Engineer: This site on a putative CRISPR-associated protein from Clostridiaceae mixes exposed hydrophobic side chains with charged ones. How does a minibinder cover the first kind while accommodating the second?

The target sequence is MGKIIISTVGTSLFSNVLRKKENEKFTQKYNELKKESDNGEYIKSFIKEKIKTSNNINEMSAEIKSLNKIGVNKDDILFFLSTDTREGKLASQILKDYFNENYNSRAYIENIEGLQVNDAEVFRKKGIKNLIEKMLDILEKYQYEEDIIFNPTGGFKGVVPYITLTGMIYKKKITYIFEQTEGLITLPPIPIDFNFPLIKNTKIILISFIKTMF

The starting binder is GKKGKDDDDGYFSPEEFDDRRDLLETILDAVDEFLDDLDDDEDDEEVEVKVVSIVFDALLPLSPDPQDPDVKEAIRAIEAFVDAIVDDDDD

Predicted complex (target, then binder):
């Protein structure tokens, strides 16, 4: 009995190591990775070793922490929605390897073109739209599965309102785990429905109303 | 078991799925047009959260019973959920 967990992926795996500043070689290699002058192998090996020796893996990664709190089983399907950065893609690969090796789950990576914060216009015009489109593609393909859960704990917080809208409209459960606590917040499928014939007939009014409330 | 589409709330026919996609895209386009009109130095994550929260409030009257305490509680839960996550700063 499996579920589908769709998780956004950021770089908390690396940020927690960088914050300690006790590993200057890691910091140098990470900066070289971001500039495309490093292949990422040192970073990948370093992080995988820390994962193997960690006494508290949940402190290493928001993505791992959230998935452990949700609970991953061997029949689950995991979608990692990767930020459009070299470091985000590498983080996603490490997470995929970790969950496949430790839970025998089926993890997949989907890179979201434009999902980066270097250019706010690209983020809004491509990143958000591509993120939502990918989520809807997964929903449409797998909606006949028992459970689909959105997990926006990792990655950019700016996507959370849009993921929440999607969950509300498609009646999907959304989970989030706070970084500073072990607290799990769940937004259950919302029992609100919509009068689509009315919405279609008043679409222009809805758009005007939304714009007026700004 | 039973195969009725009417027995599964998270289960949408192709038409129902497309209706919801159209609604979502309409909202996203309206939000994007609003953000395009803002000064670039005022377009941050906090503004985007407020805009989306306002959209939730605008959608409430389209529910079958907007005065139902359960509907009001659901809207409060959505707003609290978004606010808590935006405020979950690692400094």
């Amino acid at each position: 009995m499996g579920k589908i967990i769709i998780s956004t992926v950021g770089t908390s795996l690396f940020s927690n190591v960088l914050r300690k500043k006790e590993n200057e070689k890691f910091t140098q290699k990470y900066n070289e990775l971001k500039k495309e002058s490093d292949n990422g192998e040192y970073i990948k090996s370093f992080i995988k070793e820390k994962i193997k020796t960690s006494n508290n893996i949940n402190e290493m990664s928001a993505e791992i922490k959230s998935l452990n709190k949700i609970g991953v089983n061997k029949d689950d399907i995991l979608f990692f929605l990767s930020t459009d950065t070299r470091e985000g893609k590498l983080a996603s690969q490490i997470l995929k390897d970790y969950f496949n090796e430790n839970y025998n789950s089926r993890a997949y990576i989907e890179n979201i073109e434009g999902l980066q914060v270097n250019d706010a216009e690209v983020f809004r015009k491509k990143g958000i739209k591509n993120l939502i489109e990918k989520m809807l593609d997964i929903l449409e393909k797998y909606q006949y599965e028992e459970d689909i859960i959105f997990n926006p704990t990792g990655g950019f917080k700016g996507v959370v309102p849009y993921i929440t809208l999607t969950g509300m409209i498609y009646k999907k459960k959304i989970t989030y785990i706070f970084e500073q606590t072990e607290g799990l917040i769940t937004l259950p499928p919302i029992p609100i429905d919509f009068n689509f014939p009315l919405i279609k007939n008043t679409k222009i009014i809805l758009i005007s109303f939304i714009k007026t409330m700004f | 078991g039973k195969k009725g589409k009417d027995d599964d709330d998270g289960y949408f026919s192709p038409e129902e799925f497309d209706d919801r996609r159209d609604l979502l895209e309409t909202i996203l386009d309206a939000v994007d047009e609003f953000l395009d009109d803002l000064d670039d130095d005022e377009d941050d994550e906090e503004v985007e959260v407020k805009v989306v929260s306002i959209v939730f409030d605008a959608l409430l009257p389209l529910s079958p019973d907007p005065q139902d305490p359960d509907v009001k509680e659901a809207i409060r839960a959505i707003e609290a959920f978004v606010d808590a996550i935006v405020d979950d700063d690692d400094d």

Analyst: The binder spreads three helices across the site. All structures here are models, so every effect on binding is a prediction. Mutations are always in the binder, and the residues I cite above position 91 are the target's.

Engineer: What does p.Ala84Asp do in the third helix?

Analyst: It is predicted to be harmless. Aspartate rests against Phe178 as alanine does, so this spot seems to tolerate a charge without benefiting. The starting binder remains the best design so far.

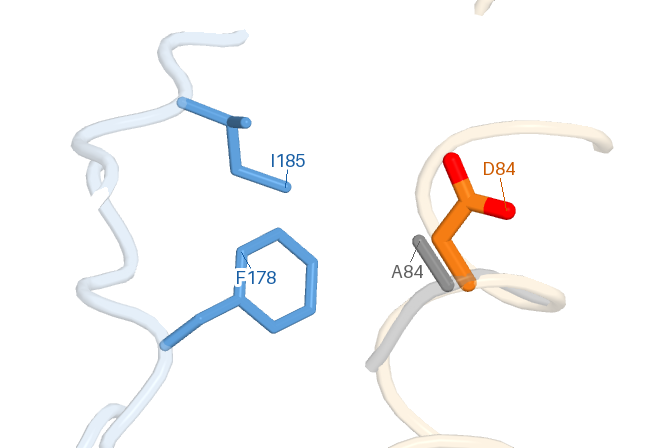
Binder p.Ala84Asp beside target Phe178 and Ile185, with the old side chain gray, the new one orange and target residues blue. Dashes in these pictures mark polar contacts in a single prediction; the text goes by what most predictions agree on, which may be fewer bonds.

Engineer: And reversing a charge in the tail, with p.Asp88Arg?

Analyst: Computed binding holds steady. Arginine keeps the contact with Phe178 but loses aspartate's hydrogen bonds to Lys157, Tyr176 and Glu179, which suggests they contribute little. It is not retained.

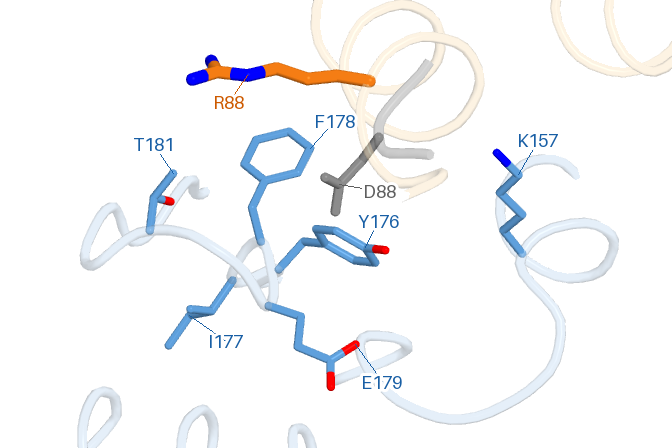
Binder p.Asp88Arg near target Lys157, Tyr176, Phe178 and Glu179.

Engineer: What about p.Arg20Gln in the first helix?

Analyst: That mutant is predicted to bind worse. Glutamine preserves the hydrogen bond to the Ile169 backbone and the packing against Ile169, Tyr170 and Phe196, but cannot form the salt bridge to Asp193. Here that charge pair probably outweighs the repulsion from nearby Lys171, so arginine stays.

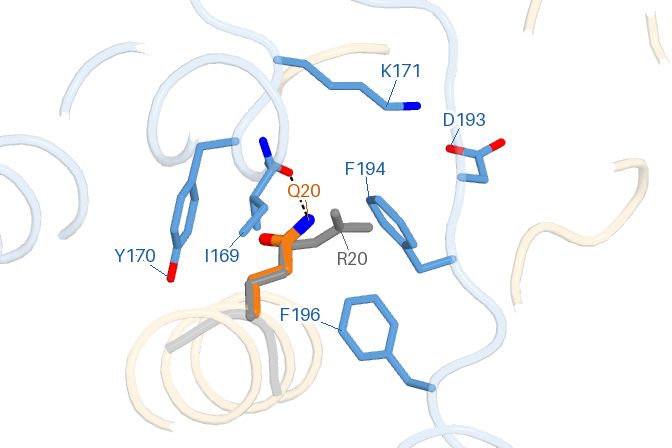
Binder p.Arg20Gln among target Ile169, Tyr170, Asp193 and Phe196.

Engineer: Further along that helix, how does p.Thr26Gln fare?

Analyst: Computed binding goes up. Threonine hydrogen-bonds to Lys203 and touches Ile207, whereas the longer glutamine reaches the backbone of both Thr202 and Lys203. Binder Ile27, Asp29 and Ala30 also gain packing. The closer fit may more than repay the salt bridges lost at binder Asp19 and Glu33. This becomes the best design so far.

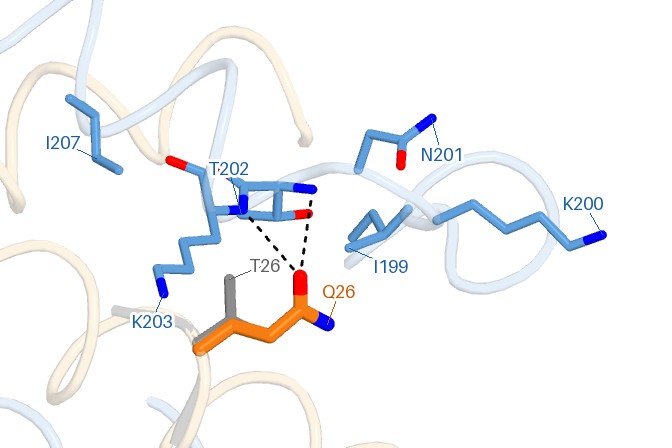
Binder p.Thr26Gln near target Thr202, Lys203 and Ile207.

Engineer: With Gln26 in place, what does p.Asp91Gln do?

Analyst: It is predicted to be neutral and is left out. Neither version of this last residue makes lasting contact with the target, although binder Asp88 picks up a salt bridge to Lys157.

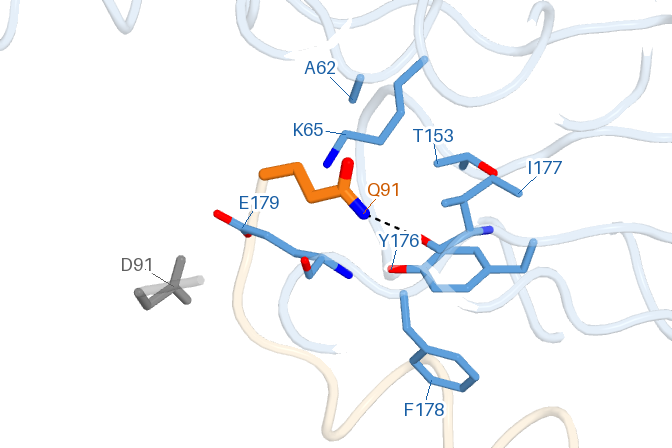
Binder p.Asp91Gln near target Phe178 and Glu179, with the old binder overlaid on the new pose.

Engineer: Suppose p.Pro14Ala, p.Leu24Met and p.Asp88Leu come together?

Analyst: The combination is predicted to be harmful and is dropped. Leu24 nestles among Ile132, Leu136, Thr166 and Ile169, while the unbranched methionine keeps only the last two. Ala14 loses proline's faint touch on Tyr144, and Leu88 gives up aspartate's hydrogen bonds. Since arginine is tolerated at 88, poorer packing at 24 is a plausible cause, but it is not isolated.

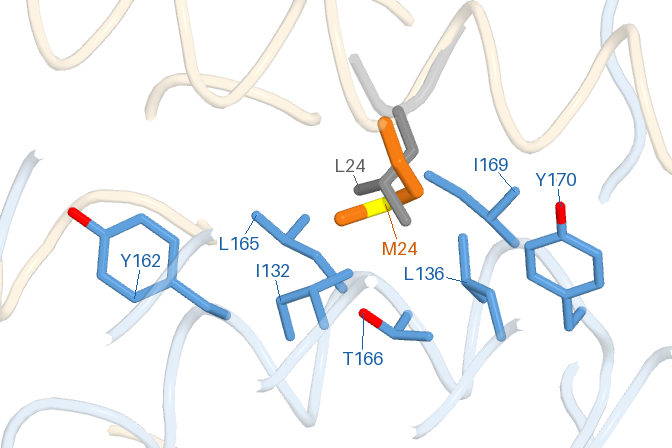
Binder p.Leu24Met among target Ile132, Leu136, Thr166 and Ile169.

Engineer: Does p.Lys2Arg matter?

Analyst: Computed binding is about the same. One positive residue replaces another, and neither settles against the target. Lysine stays.

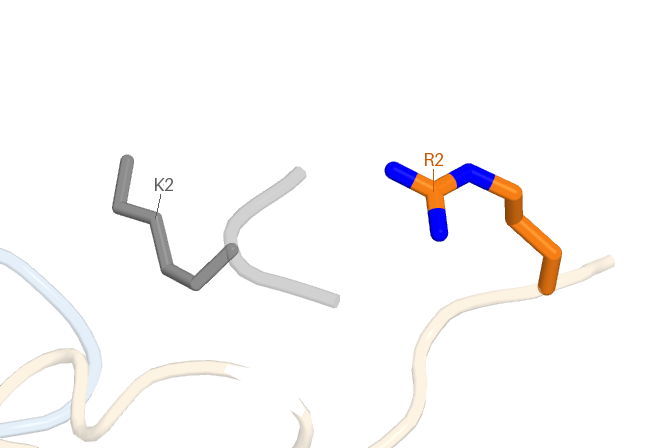
Binder p.Lys2Arg, with the old binder overlaid on the new pose and no target residue close enough to draw.

Engineer: What about shortening a third-helix side chain with p.Ile85Val?

Analyst: It is predicted to be harmless, though it is not adopted. Valine loses Ile185 but still meets Val160 and Tyr176, so the smaller hydrophobic group appears sufficient.

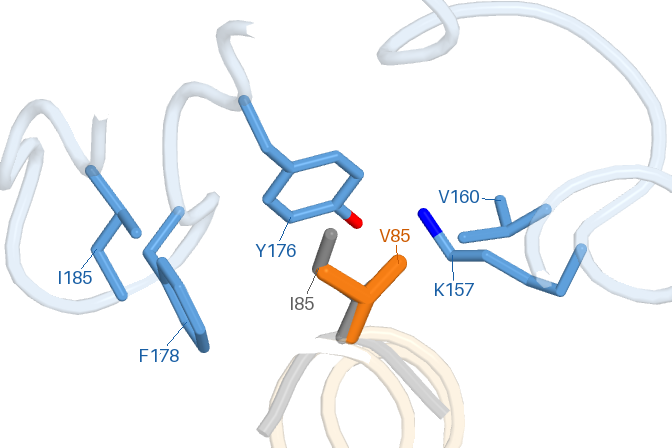
Binder p.Ile85Val beside target Val160, Tyr176 and Ile185.

Engineer: How do p.Asp8Asn, p.Asp32Pro and p.Ala74Trp do together?

Analyst: Computed binding goes down, so none is kept. Asn8 gains a backbone hydrogen bond to Lys171. Tryptophan trades alanine's contact with Ile192 for a broad patch including Met168, Leu187 and Ile190. Proline, however, removes Asp32's salt bridges to Arg124 and Lys125 and, lacking a backbone NH, may disturb the first helix. That could outweigh the gains, though any of the three might contribute.

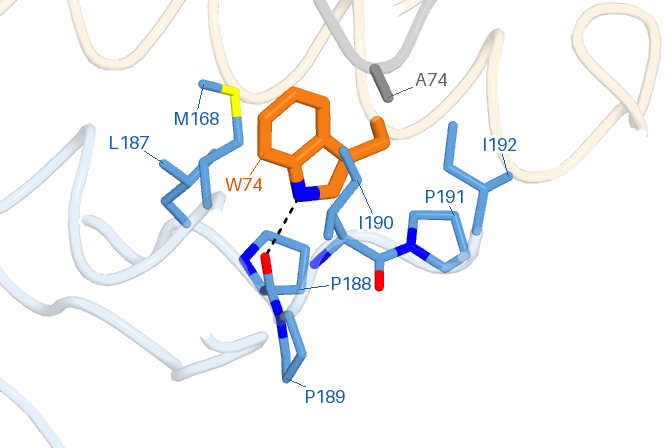
Binder p.Ala74Trp near target Met168, Leu187, Ile190 and Ile192.

Engineer: And p.Ile27Val in the first helix?

Analyst: This mutant is predicted to bind worse. Isoleucine packs against Leu165 and Leu206, which valine only grazes, and binder Asp29 and Ala30 lose their contacts with Lys203. Unlike position 85, this one seems to need the extra carbon, so isoleucine stays.

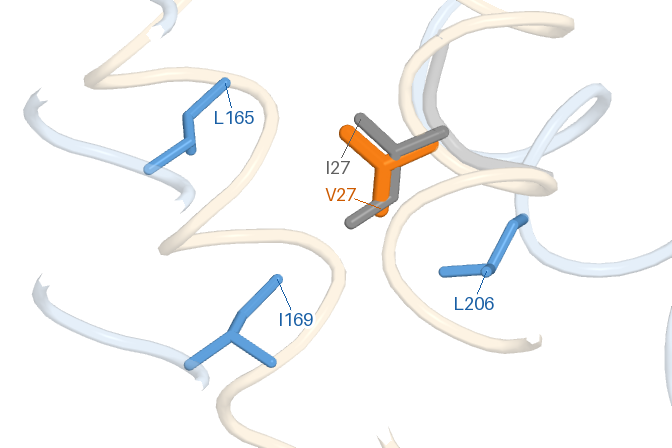
Binder p.Ile27Val beside target Leu165 and Leu206.

Engineer: What does adding a hydroxyl with p.Phe17Tyr do?

Analyst: It is predicted to be harmful. Tyrosine gains a hydrogen bond to the Leu139 backbone but loses phenylalanine's contact with Leu136, and binder Phe12 loses backbone hydrogen bonds to Gln143 and Tyr144. Accommodating the hydroxyl may shift both the ring and the neighboring loop. Phenylalanine remains.

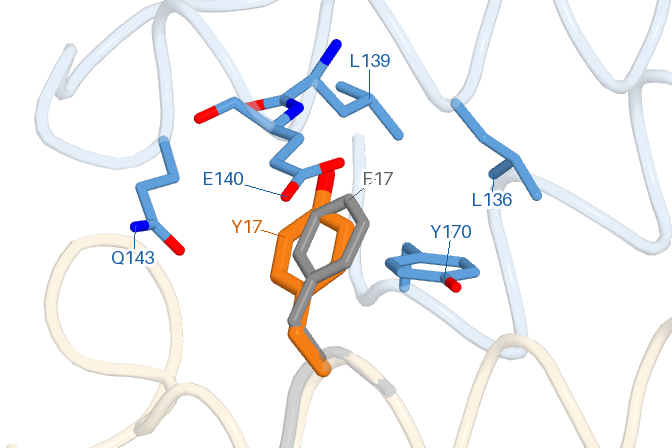
Binder p.Phe17Tyr among target Leu136, Leu139, Gln143 and Tyr170.

Engineer: What happens with p.Glu25Phe, p.Pro64Lys and p.Ile78His?

Analyst: The trio is predicted to be helpful and becomes the best design so far. Phe25 lies against Lys129, Ile132 and Glu133, where glutamate has no stable contact. Lys64 keeps proline's packing on Asp193 and Phe194, adding a salt bridge and a backbone hydrogen bond to Asp193. His78 adds Thr164 to isoleucine's contacts with Met168, Leu187 and Ile190. No single mutation can take the credit, and the gain comes despite losing Arg20's salt bridge and Gln26's backbone bonds.

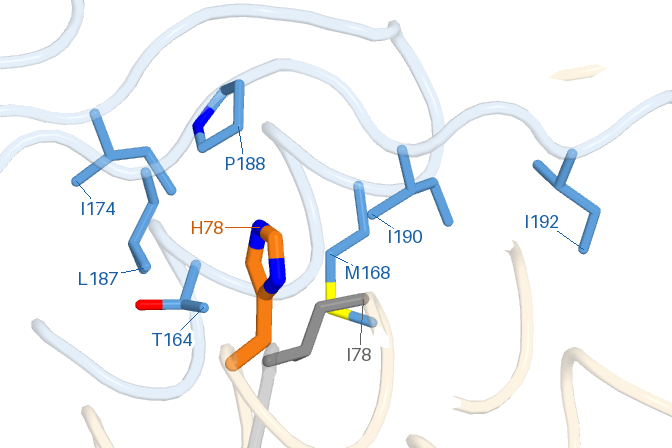
Binder p.Ile78His among target Thr164, Met168, Leu187 and Ile190.

Engineer: On that background, what does p.Ser13Met do?

Analyst: Computed binding barely moves, and serine stays. It only brushes Tyr144, and the longer methionine finds no lasting partner.

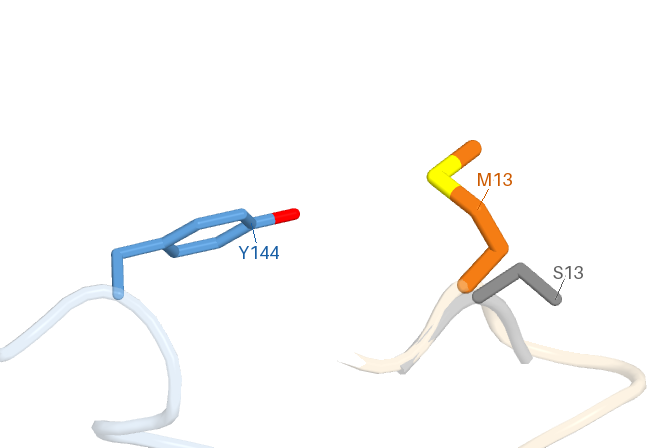
Binder p.Ser13Met near target Tyr144.

Engineer: And replacing the new ring with p.Phe25Lys?

Analyst: That is predicted to be harmless, even though lysine loses the packing against Lys129, Ile132 and Glu133. The trio's advantage may therefore come from positions 64 or 78, or from removing glutamate near Glu133. Phe25 is still carried forward.

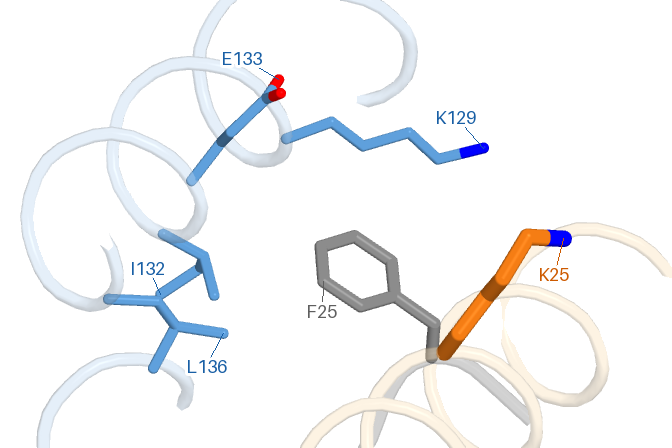
Binder p.Phe25Lys near target Lys129, Ile132 and Glu133.

Engineer: What about p.Phe25Gln, p.Glu48Tyr and p.Leu62Phe?

Analyst: Computed binding goes down, and the set is discarded. Gln25 scarcely reaches Glu133, but lysine's result suggests that losing the ring costs little. In the second helix, Tyr48 exchanges faint contacts with Arg124 and Tyr162 for packing on Gly158. The bulkier Phe62 reaches Leu198 and Leu206 but leaves Phe194, as does binder Leu23. Either second-helix mutation could be responsible.

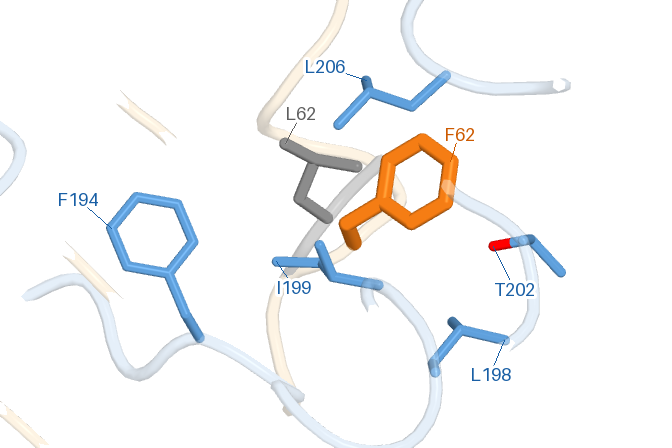
Binder p.Leu62Phe among target Phe194, Leu198, Ile199 and Leu206.

Engineer: At the chain ends, how do p.Lys2Arg, p.Asp88Gln and p.Asp91Gln combine?

Analyst: They are predicted to be neutral and are not adopted. Arg2 makes no steady contact, and Gln91 just skims Glu179. Gln88 gives up a salt bridge to Lys157, but sheds the repulsion from Glu179 and hydrogen-bonds to its backbone and to Tyr176. Those effects may cancel, or simply be small.

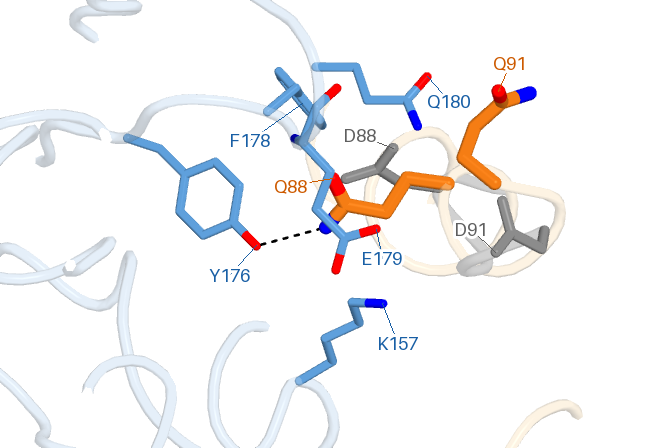
Binder p.Asp88Gln and p.Asp91Gln near target Lys157, Tyr176 and Glu179.

Engineer: And p.Asp7Ser, p.Asp19Lys and p.His78Tyr?

Analyst: Computed binding is essentially unchanged, so these are left out too. Ser7 keeps the backbone hydrogen bond to Lys171. Lys19 still touches Phe196 but loses the salt bridge to Lys200. Tyr78 preserves histidine's packing and adds a hydrogen bond to the Pro188 backbone, so a larger ring appears to fit, although gains and losses may mask each other.

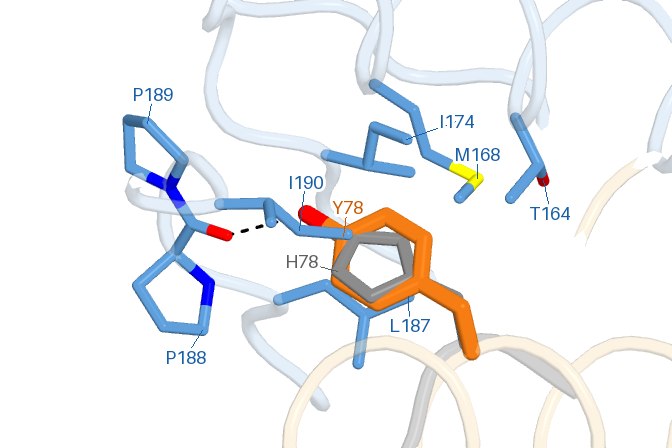
Binder p.His78Tyr near target Thr164, Met168, Leu187 and Pro188.

Engineer: Which design is best overall?

Analyst: The one carrying p.Glu25Phe, p.Thr26Gln, p.Pro64Lys and p.Ile78His. It is predicted to bind far better than the starting binder, with a confidently modeled interface.

Its sequence is GKKGKDDDDGYFSPEEFDDRRDLLFQILDAVDEFLDDLDDDEDDEEVEVKVVSIVFDALLPLSKDPQDPDVKEAIRAHEAFVDAIVDDDDD

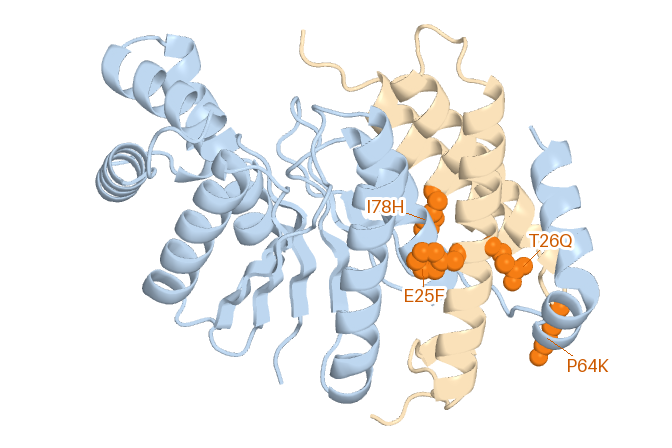
The final complex, with the target pale blue, the binder pale orange and side chains that differ from the start as orange spheres.

Engineer: So what does this target want from a binder?

Analyst: The predictions favor closely fitted hydrophobic side chains on the first helix: phenylalanine at 17 against Leu136 and Tyr170, isoleucine at 27 and, less certainly, leucine at 24. Binder Phe56, Leu59, Leu62 and Phe81 extend that hydrophobic cover.

Among polar residues, they favor arginine at 20 and glutamine at 26 beside Lys203. Lysine at 64 facing Asp193 and histidine at 78 against Met168 are supported only as part of a group, and aspartate at 32 complements Arg124 and Lys125. Positions 13, 25, 84, 85, 88 and the chain ends look more forgiving.

The predictions argue against shortening 27, adding a hydroxyl at 17, neutralizing 20 and, tentatively, placing proline in the first helix at 32. They also disfavor gaining a new contact at the expense of packing that already fits.